Interviewer: What is the target, and where does the binder sit?

Designer: It is a bacterial ester cyclase, possibly one domain of it, and the site combines a helical surface with neighboring loops. Every structure and binding outcome here comes from a structure prediction model, not from measurement.

Interviewer: The target sequence is: MPEADNQAILIHFIEQIWNQGNFDDVESVVAPRYTIHRDPGDPWEGQTLDRETFKKRVLYSRTAFPDLRFIIEEVVAAAGKVAIGWYFTGTHRGDLPGVPASGQKINMPGLTIYYFNQGQISGHWQVIDRLGFLAQVGLLGNL

The starting minibinder is: ESLDEAIEEIKETARKQIEKVYDDDDDDDKELKVAFKVKVEYDPETDSYIVTVTIVAVLADADDDDVDDLSVDNADKYDGAFVLRQVYEYPLNQ

The predicted pose of the binder on its target:
Amino acid sequence: MPEADNQAILIHFIEQIWNQGNFDDVESVVAPRYTIHRDPGDPWEGQTLDRETFKKRVLYSRTAFPDLRFIIEEVVAAAGKVAIGWYFTGTHRGDLPGVPASGQKINMPGLTIYYFNQGQISGHWQVIDRLGFLAQVGLLGNL
Amino acid sequence: ESLDEAIEEIKETARKQIEKVYDDDDDDDKELKVAFKVKVEYDPETDSYIVTVTIVAVLADADDDDVDDLSVDNADKYDGAFVLRQVYEYPLNQ
Repeated sequence: MPEADNQAILIHFIEQIWNQGNFDDVESVVAPRYTIHRDPGDPWEGQTLDRETFKKRVLYSRTAFPDLRFIIEEVVAAAGKVAIGWYFTGTHRGDLPGVPASGQKINMPGLTIYYFNQGQISGHWQVIDRLGFLAQVGLLGNL
Repeated sequence: ESLDEAIEEIKETARKQIEKVYDDDDDDDKELKVAFKVKVEYDPETDSYIVTVTIVAVLADADDDDVDDLSVDNADKYDGAFVLRQVYEYPLNQ
């Protein structure tokens, strides 16, 4: 079943690449060109990345949150896509655009739709709880 | 663990992660260069050391001697410099 295969690939991708920082399988599960279709606030939004730049983006996030963990809470696989509702935890130790490292423990939900091309992840469309994030790091206290 | 040991662990972890980013670049003509800058400040409000680690990585031609001078402070002179920064807090009563 193509949808079940894509779902298994995505679960592996989240755990190994994002949660563990293990890049060994990037060439097998990530397409040579990876497009970020929507991801407000992401420095690479709207770009198509090669695998080297994809790994840099992951490391940028893992440097900002060295203990990050994505927990998959909901999964829908259909039509060459896998959508996940996830919960994120991490300690904010690195700078993000406009958000200096705060030392705060962060938790927030998000939703990502991952695109697949021939069994490889070729991009995403994502929204995260940016308001909740900014509130947790102390940037919304005057709003 | 001592503050110096914690700092060296941060640097070693960062170096390994950066090496994995460039691991599938088997070009013998290229070398990865990594430089670190560490700033340690005391915060009396928390009775803690605040450690800032800035990392710069450049993939350079193996015979490019100019990159041997790579530092965080001169990173902007190198094309493709990849810069990361982390901040840690270490209470004095650990």

How do they meet?

Designer: The binder's first helix, notably V21, lies against target F23, K55, K56 and L59. Its third strand runs past target K56, Y60 and T63 to the loop bearing R93 and D95.

Interviewer: Each step swaps binder residues in the incumbent, the best design so far. What comes of I18K with V21L?

Designer: The pair ranks far worse, and no reliable pose emerges. I18 and V21 both rest on target L59, with V21 also meeting F23, K55 and K56. A charge on that greasy patch or a longer side chain at 21 could each be responsible.

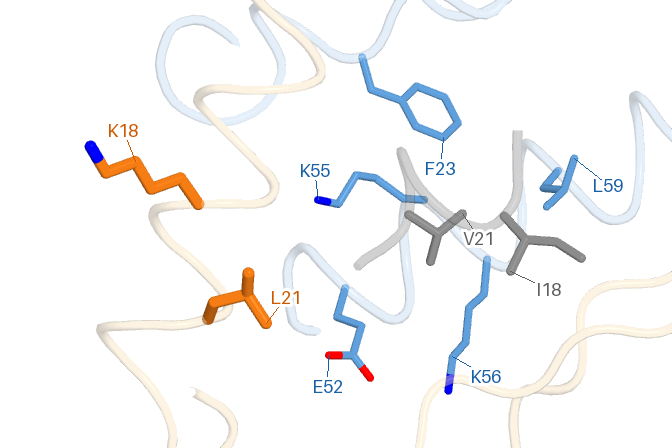
V21L and I18K laid onto the earlier pose near target F23, K55, K56 and L59, with old side chains gray, new ones orange and target residues blue. In every panel, a dashed line is a polar contact in that particular model; the discussion ignores those that don't recur across predictions.

Interviewer: And Q17F, I18A and Q86F?

Designer: They are predicted to diminish binding sharply, leaving the placement uncertain. Q17 and I18 lean on target L59, while Q86, on the third strand, hydrogen bonds to the backbone of target T63. The rings may be too bulky and alanine too small, but the effects can't be separated.

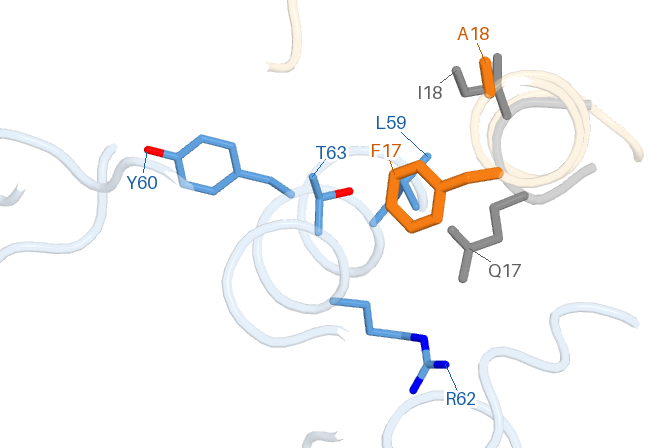
Q17F and I18A overlaid on the earlier pose beside target L59, Y60, R62 and T63.

Interviewer: What about R85T with Q86V?

Designer: That is computed to be unfavorable. T85 still touches target D95, but arginine's salt bridge is gone. V86 meets target R93 instead of T63, and has no side-chain group for hydrogen bonding. Binder F82 gains L59 while V21 loses F23. The missing polar bonds are a plausible cost.

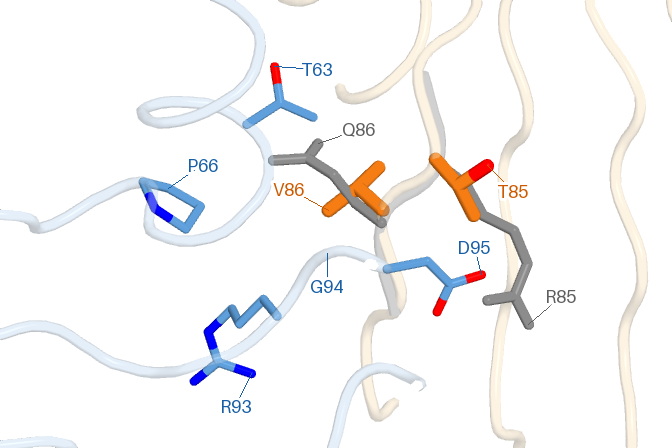
R85T and Q86V with target T63, R93, G94 and D95.

Interviewer: How do I18A and V21Y fare?

Designer: They are far inferior by the score, with no dependable pose. Alanine shortens the side chain facing target L59, and tyrosine needs much more room than valine has used among F23, K55 and K56. Either could unseat the helix.

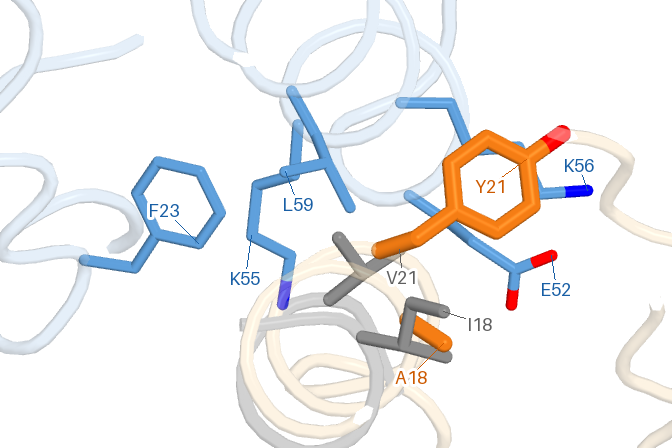
V21Y and I18A superimposed on the earlier pose near target F23, K55, K56 and L59.

Interviewer: What does E89Y do?

Designer: It is predicted to be very harmful, and the model can no longer place the binder with confidence. E89, on the third strand, only grazes target R93, so its contacts hardly explain this. Perhaps an acid suits the arginine's surroundings better than a large ring.

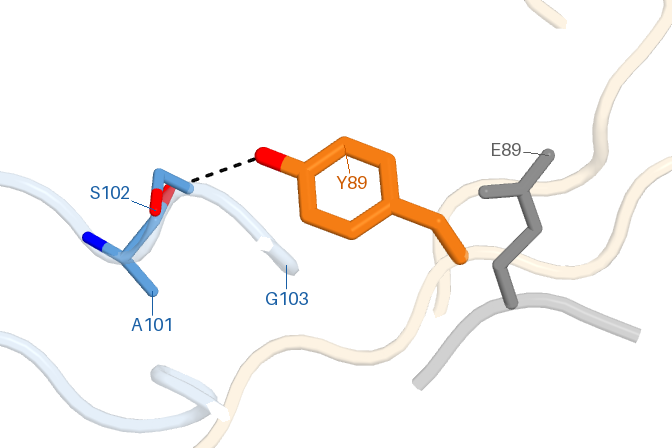
E89Y with target A101, S102 and G103.

Interviewer: And Q17N?

Designer: This swap is predicted to boost binding, and the variant becomes the incumbent. The shorter amide still rests on target L59, and binder F82 now reaches that leucine too. Trimming the helix side chain may let the strand settle closer.

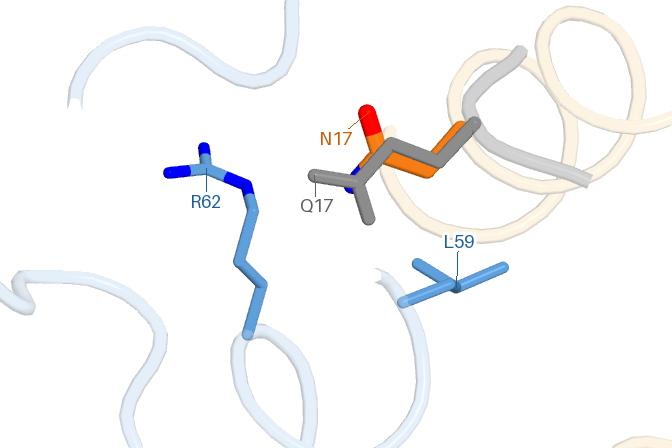
Q17N beside target L59 and R62.

Interviewer: What happens with I18V, D25S and E89D?

Designer: Together they rank better, so all are carried forward. V18 only brushes target L59, and D89 lightly touches R93. In the loop after the helix, S25 makes no lasting contact but removes an acid that sat near target E52. Relieving that repulsion may outweigh the packing lost, including V21 on F23 and F82 on L59, though no swap is isolated.

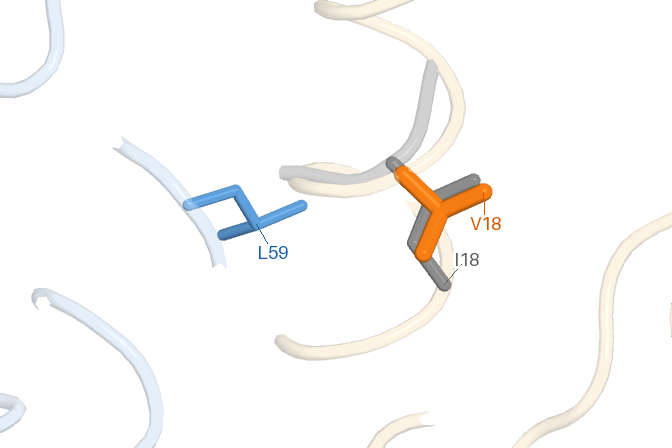
I18V next to target L59.

Interviewer: How about V21I, F82H and R85L?

Designer: The set is computed to be strongly unfavorable and yields no trustworthy pose. It enlarges the residue against target K55, K56 and L59, puts a more polar ring where F82 lies along K56, and removes the salt bridge to D95. Several footholds change at once.

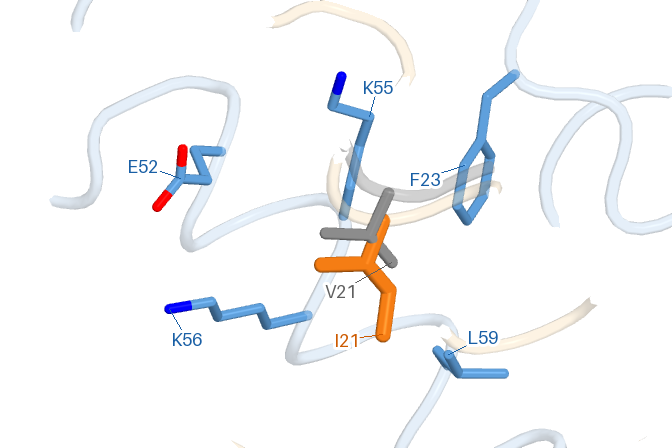
V21I laid onto the earlier pose among target F23, K55, K56 and L59.

Interviewer: And V21I with K33Y and D89E?

Designer: That ranks worse. I21 keeps valine's packing and its backbone hydrogen bond to target K55. Position 33, on the first strand, has no stable target contact either way, and E89 skims R93 as aspartate does. The contacts leave the decline unexplained. Since I21 can hold a pose, the previous step's collapse may owe more to F82H or R85L.

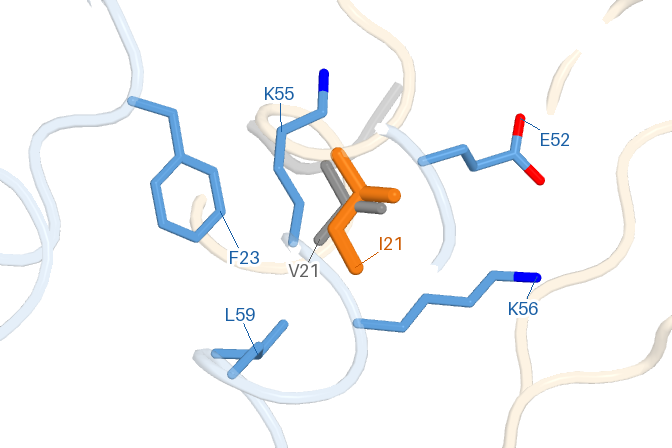
V21I with target F23, K55, K56 and L59.

Interviewer: What about K16E?

Designer: It is predicted to be harmless, ranking about level, and the incumbent stays. Neither residue at this helix position engages the target steadily, which probably explains why reversing the charge matters so little.

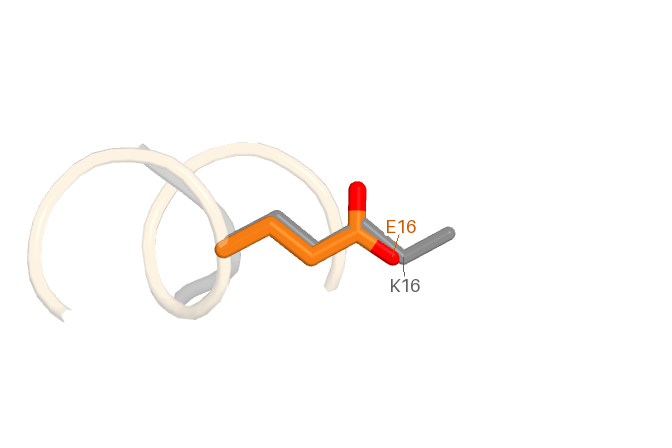
K16E, with no target residue near enough to be drawn.

Interviewer: What follows from D23A with Q86V?

Designer: Predicted binding is greatly diminished. Binder position 23, in the helix, makes no sustained target contact before or after. V86 again gives up the hydrogen bond and packing at target T63 for contact with R93, which makes it the likelier cause.

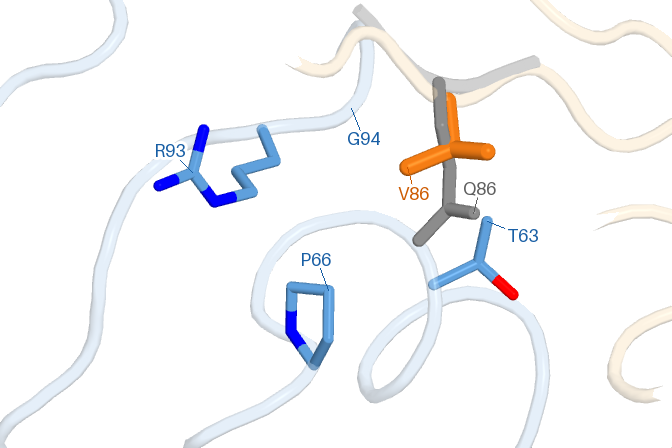
Q86V among target T63, P66, R93 and G94.

Interviewer: And Q86V alone?

Designer: It too is far inferior by the score, with the same exchange of target T63 for R93. So D23A isn't needed for the drop. In this incumbent, touching the arginine apparently can't make up for leaving T63.

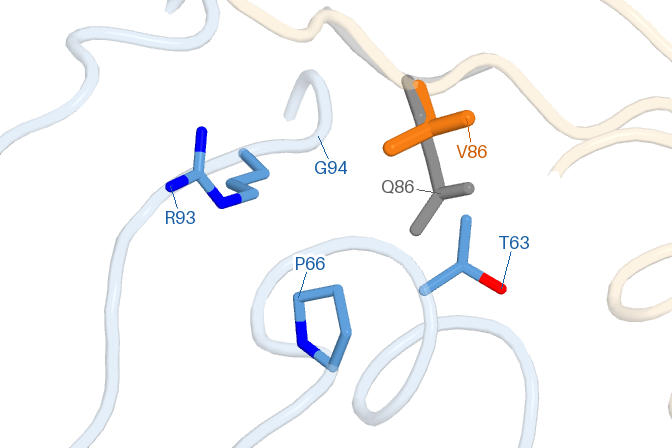
Q86V beside target T63, P66, R93 and G94.

Interviewer: How do K20L, L84M and Y88H turn out?

Designer: They are predicted to be harmful. On the helix, L20 settles against target F23, which lysine only grazes. On the strand, M84 keeps Y60 and T63 and adds A64, G94 and D95 but leaves L59, while H88 stays on R93. Binder V18 and F82 gain L59 and V21 regains F23. However, N17 loses L59, Y22 loses E52, and V21 loses its hydrogen bond to K55. New packing evidently doesn't guarantee a better prediction.

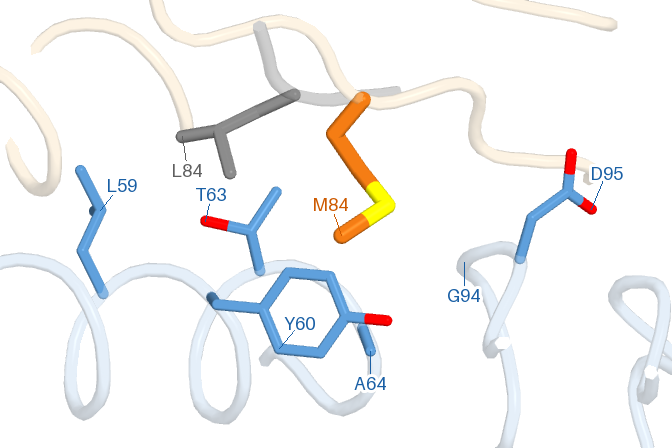
L84M with target L59, Y60, T63, A64, G94 and D95.

Interviewer: What does V87H bring?

Designer: It is computed to be neutral, so valine stays. Histidine preserves the backbone pairing with target R93 and the packing on A101, and adds a hydrogen bond to D95. That bond may only repay the cost of taking polar groups out of water.

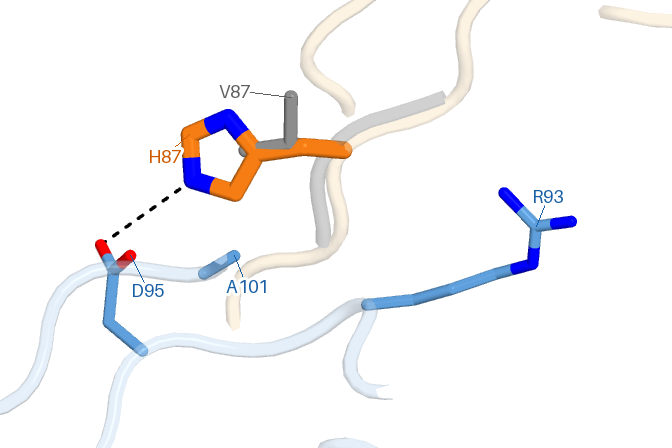
V87H with target R93, D95 and A101.

Interviewer: And D24R with Q86N?

Designer: They rank much worse, with no convincing pose. Loop residue D24 forms a salt bridge with target K55, although it also sits near the acidic E27. Arginine would face that lysine with a like charge, and asparagine at 86 may be too short to reach the T63 backbone. Either might be to blame.

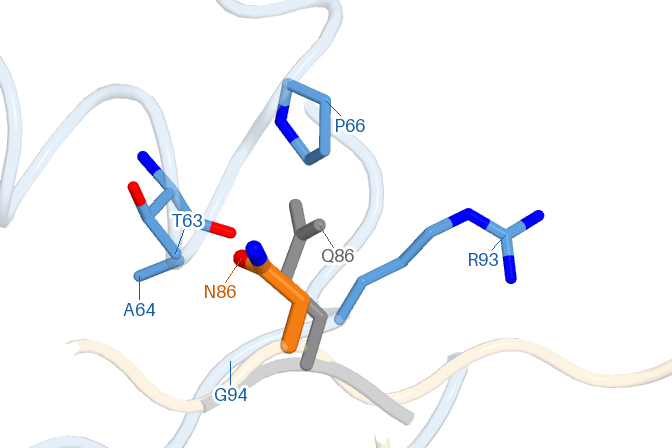
Q86N overlaid on the earlier pose near target T63, A64, P66 and R93.

Interviewer: What about A6F with Q86V?

Designer: The pair is superior by the score and becomes the incumbent. F6, early in the helix, has no steady target contact, just like alanine. Yet V86 now packs against target T63 as well as R93 and G94. Binder K20 and V21 gain F23, with K20 nearing the like-charged R62. Meanwhile N17 leaves L59, and V21 loses K56 and its hydrogen bond to K55.

Interviewer: Why does that differ from Q86V alone?

Designer: A6F is the only difference, so it presumably acts indirectly, perhaps altering the binder's internal packing so that valine can stay on T63. A6F is never tried by itself, so it may help only in this combination.

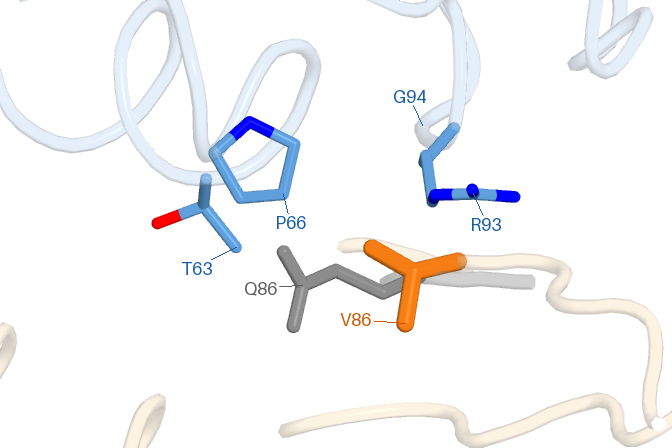
Q86V amid target T63, P66, R93 and G94.

Interviewer: And K20I, V21A and F82Q?

Designer: They are computed to be highly unfavorable, and the pose becomes unreliable. I20 would remove the like charge near target R62. But alanine shrinks the side chain against F23, K55 and L59, and glutamine replaces a ring that by now spans K56, L59, Y60 and T63. Lost hydrophobic packing is a reasonable suspect.

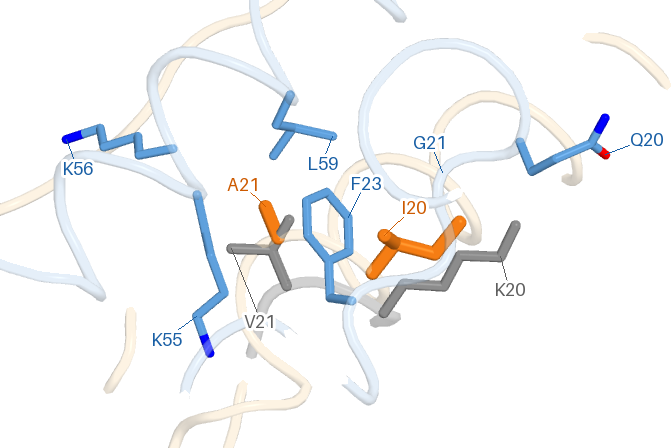
V21A and K20I laid onto the earlier pose near target F23, K55, K56 and L59.

Interviewer: Which design is best overall?

Designer: The one carrying A6F, Q17N, I18V, D25S, Q86V and E89D. It ranks far better than the start, and its predicted interface is confident.

Its sequence is: ESLDEFIEEIKETARKNVEKVYDDSDDDDKELKVAFKVKVEYDPETDSYIVTVTIVAVLADADDDDVDDLSVDNADKYDGAFVLRVVYDYPLNQ

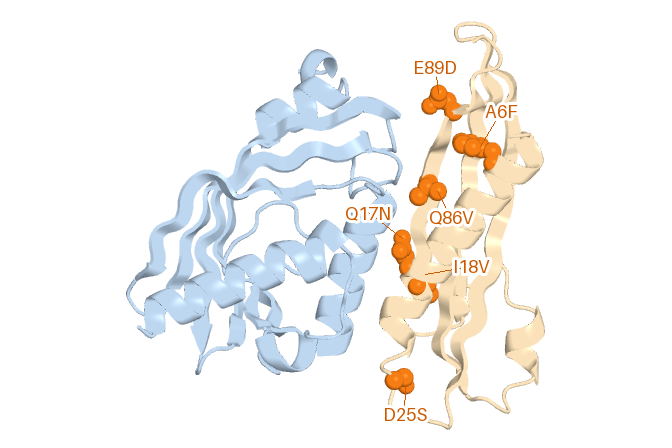
The final complex, with the target pale blue, the binder pale orange and side chains that differ from the start as orange spheres.

Interviewer: So what does this target want from a binder?

Designer: The predictions favor hydrophobic cover for its helical surface. Binder V21 sits on target F23, K55 and L59, F82 spans K56 to T63, and L84 lies on Y60, T63 and A64. Every variant replacing one of these ranks worse, though always with other swaps present. The shorter N17 is preferred to glutamine.

They also favor a strand whose backbone pairs with the target loop, binder R85 with D95 and V87 with R93. Backbone hydrogen bonds from binder G80 to K56 and V83 to Y60 extend the grip, and Y88 rests on R93. Position 87 accepts valine or histidine. Position 86 seems to need contact with T63, through glutamine or, in the presence of F6, valine.

Finally, the best design pairs opposite charges: binder D24 with K55, R85 with D95, and D89 with R93. The predictions argue against tyrosine at 89 and against valine at 86 that leaves T63. More tentatively, they disfavor an acid at 25 near target E52, a positive charge at 24, and drastic changes of size or charge at 18 and 21.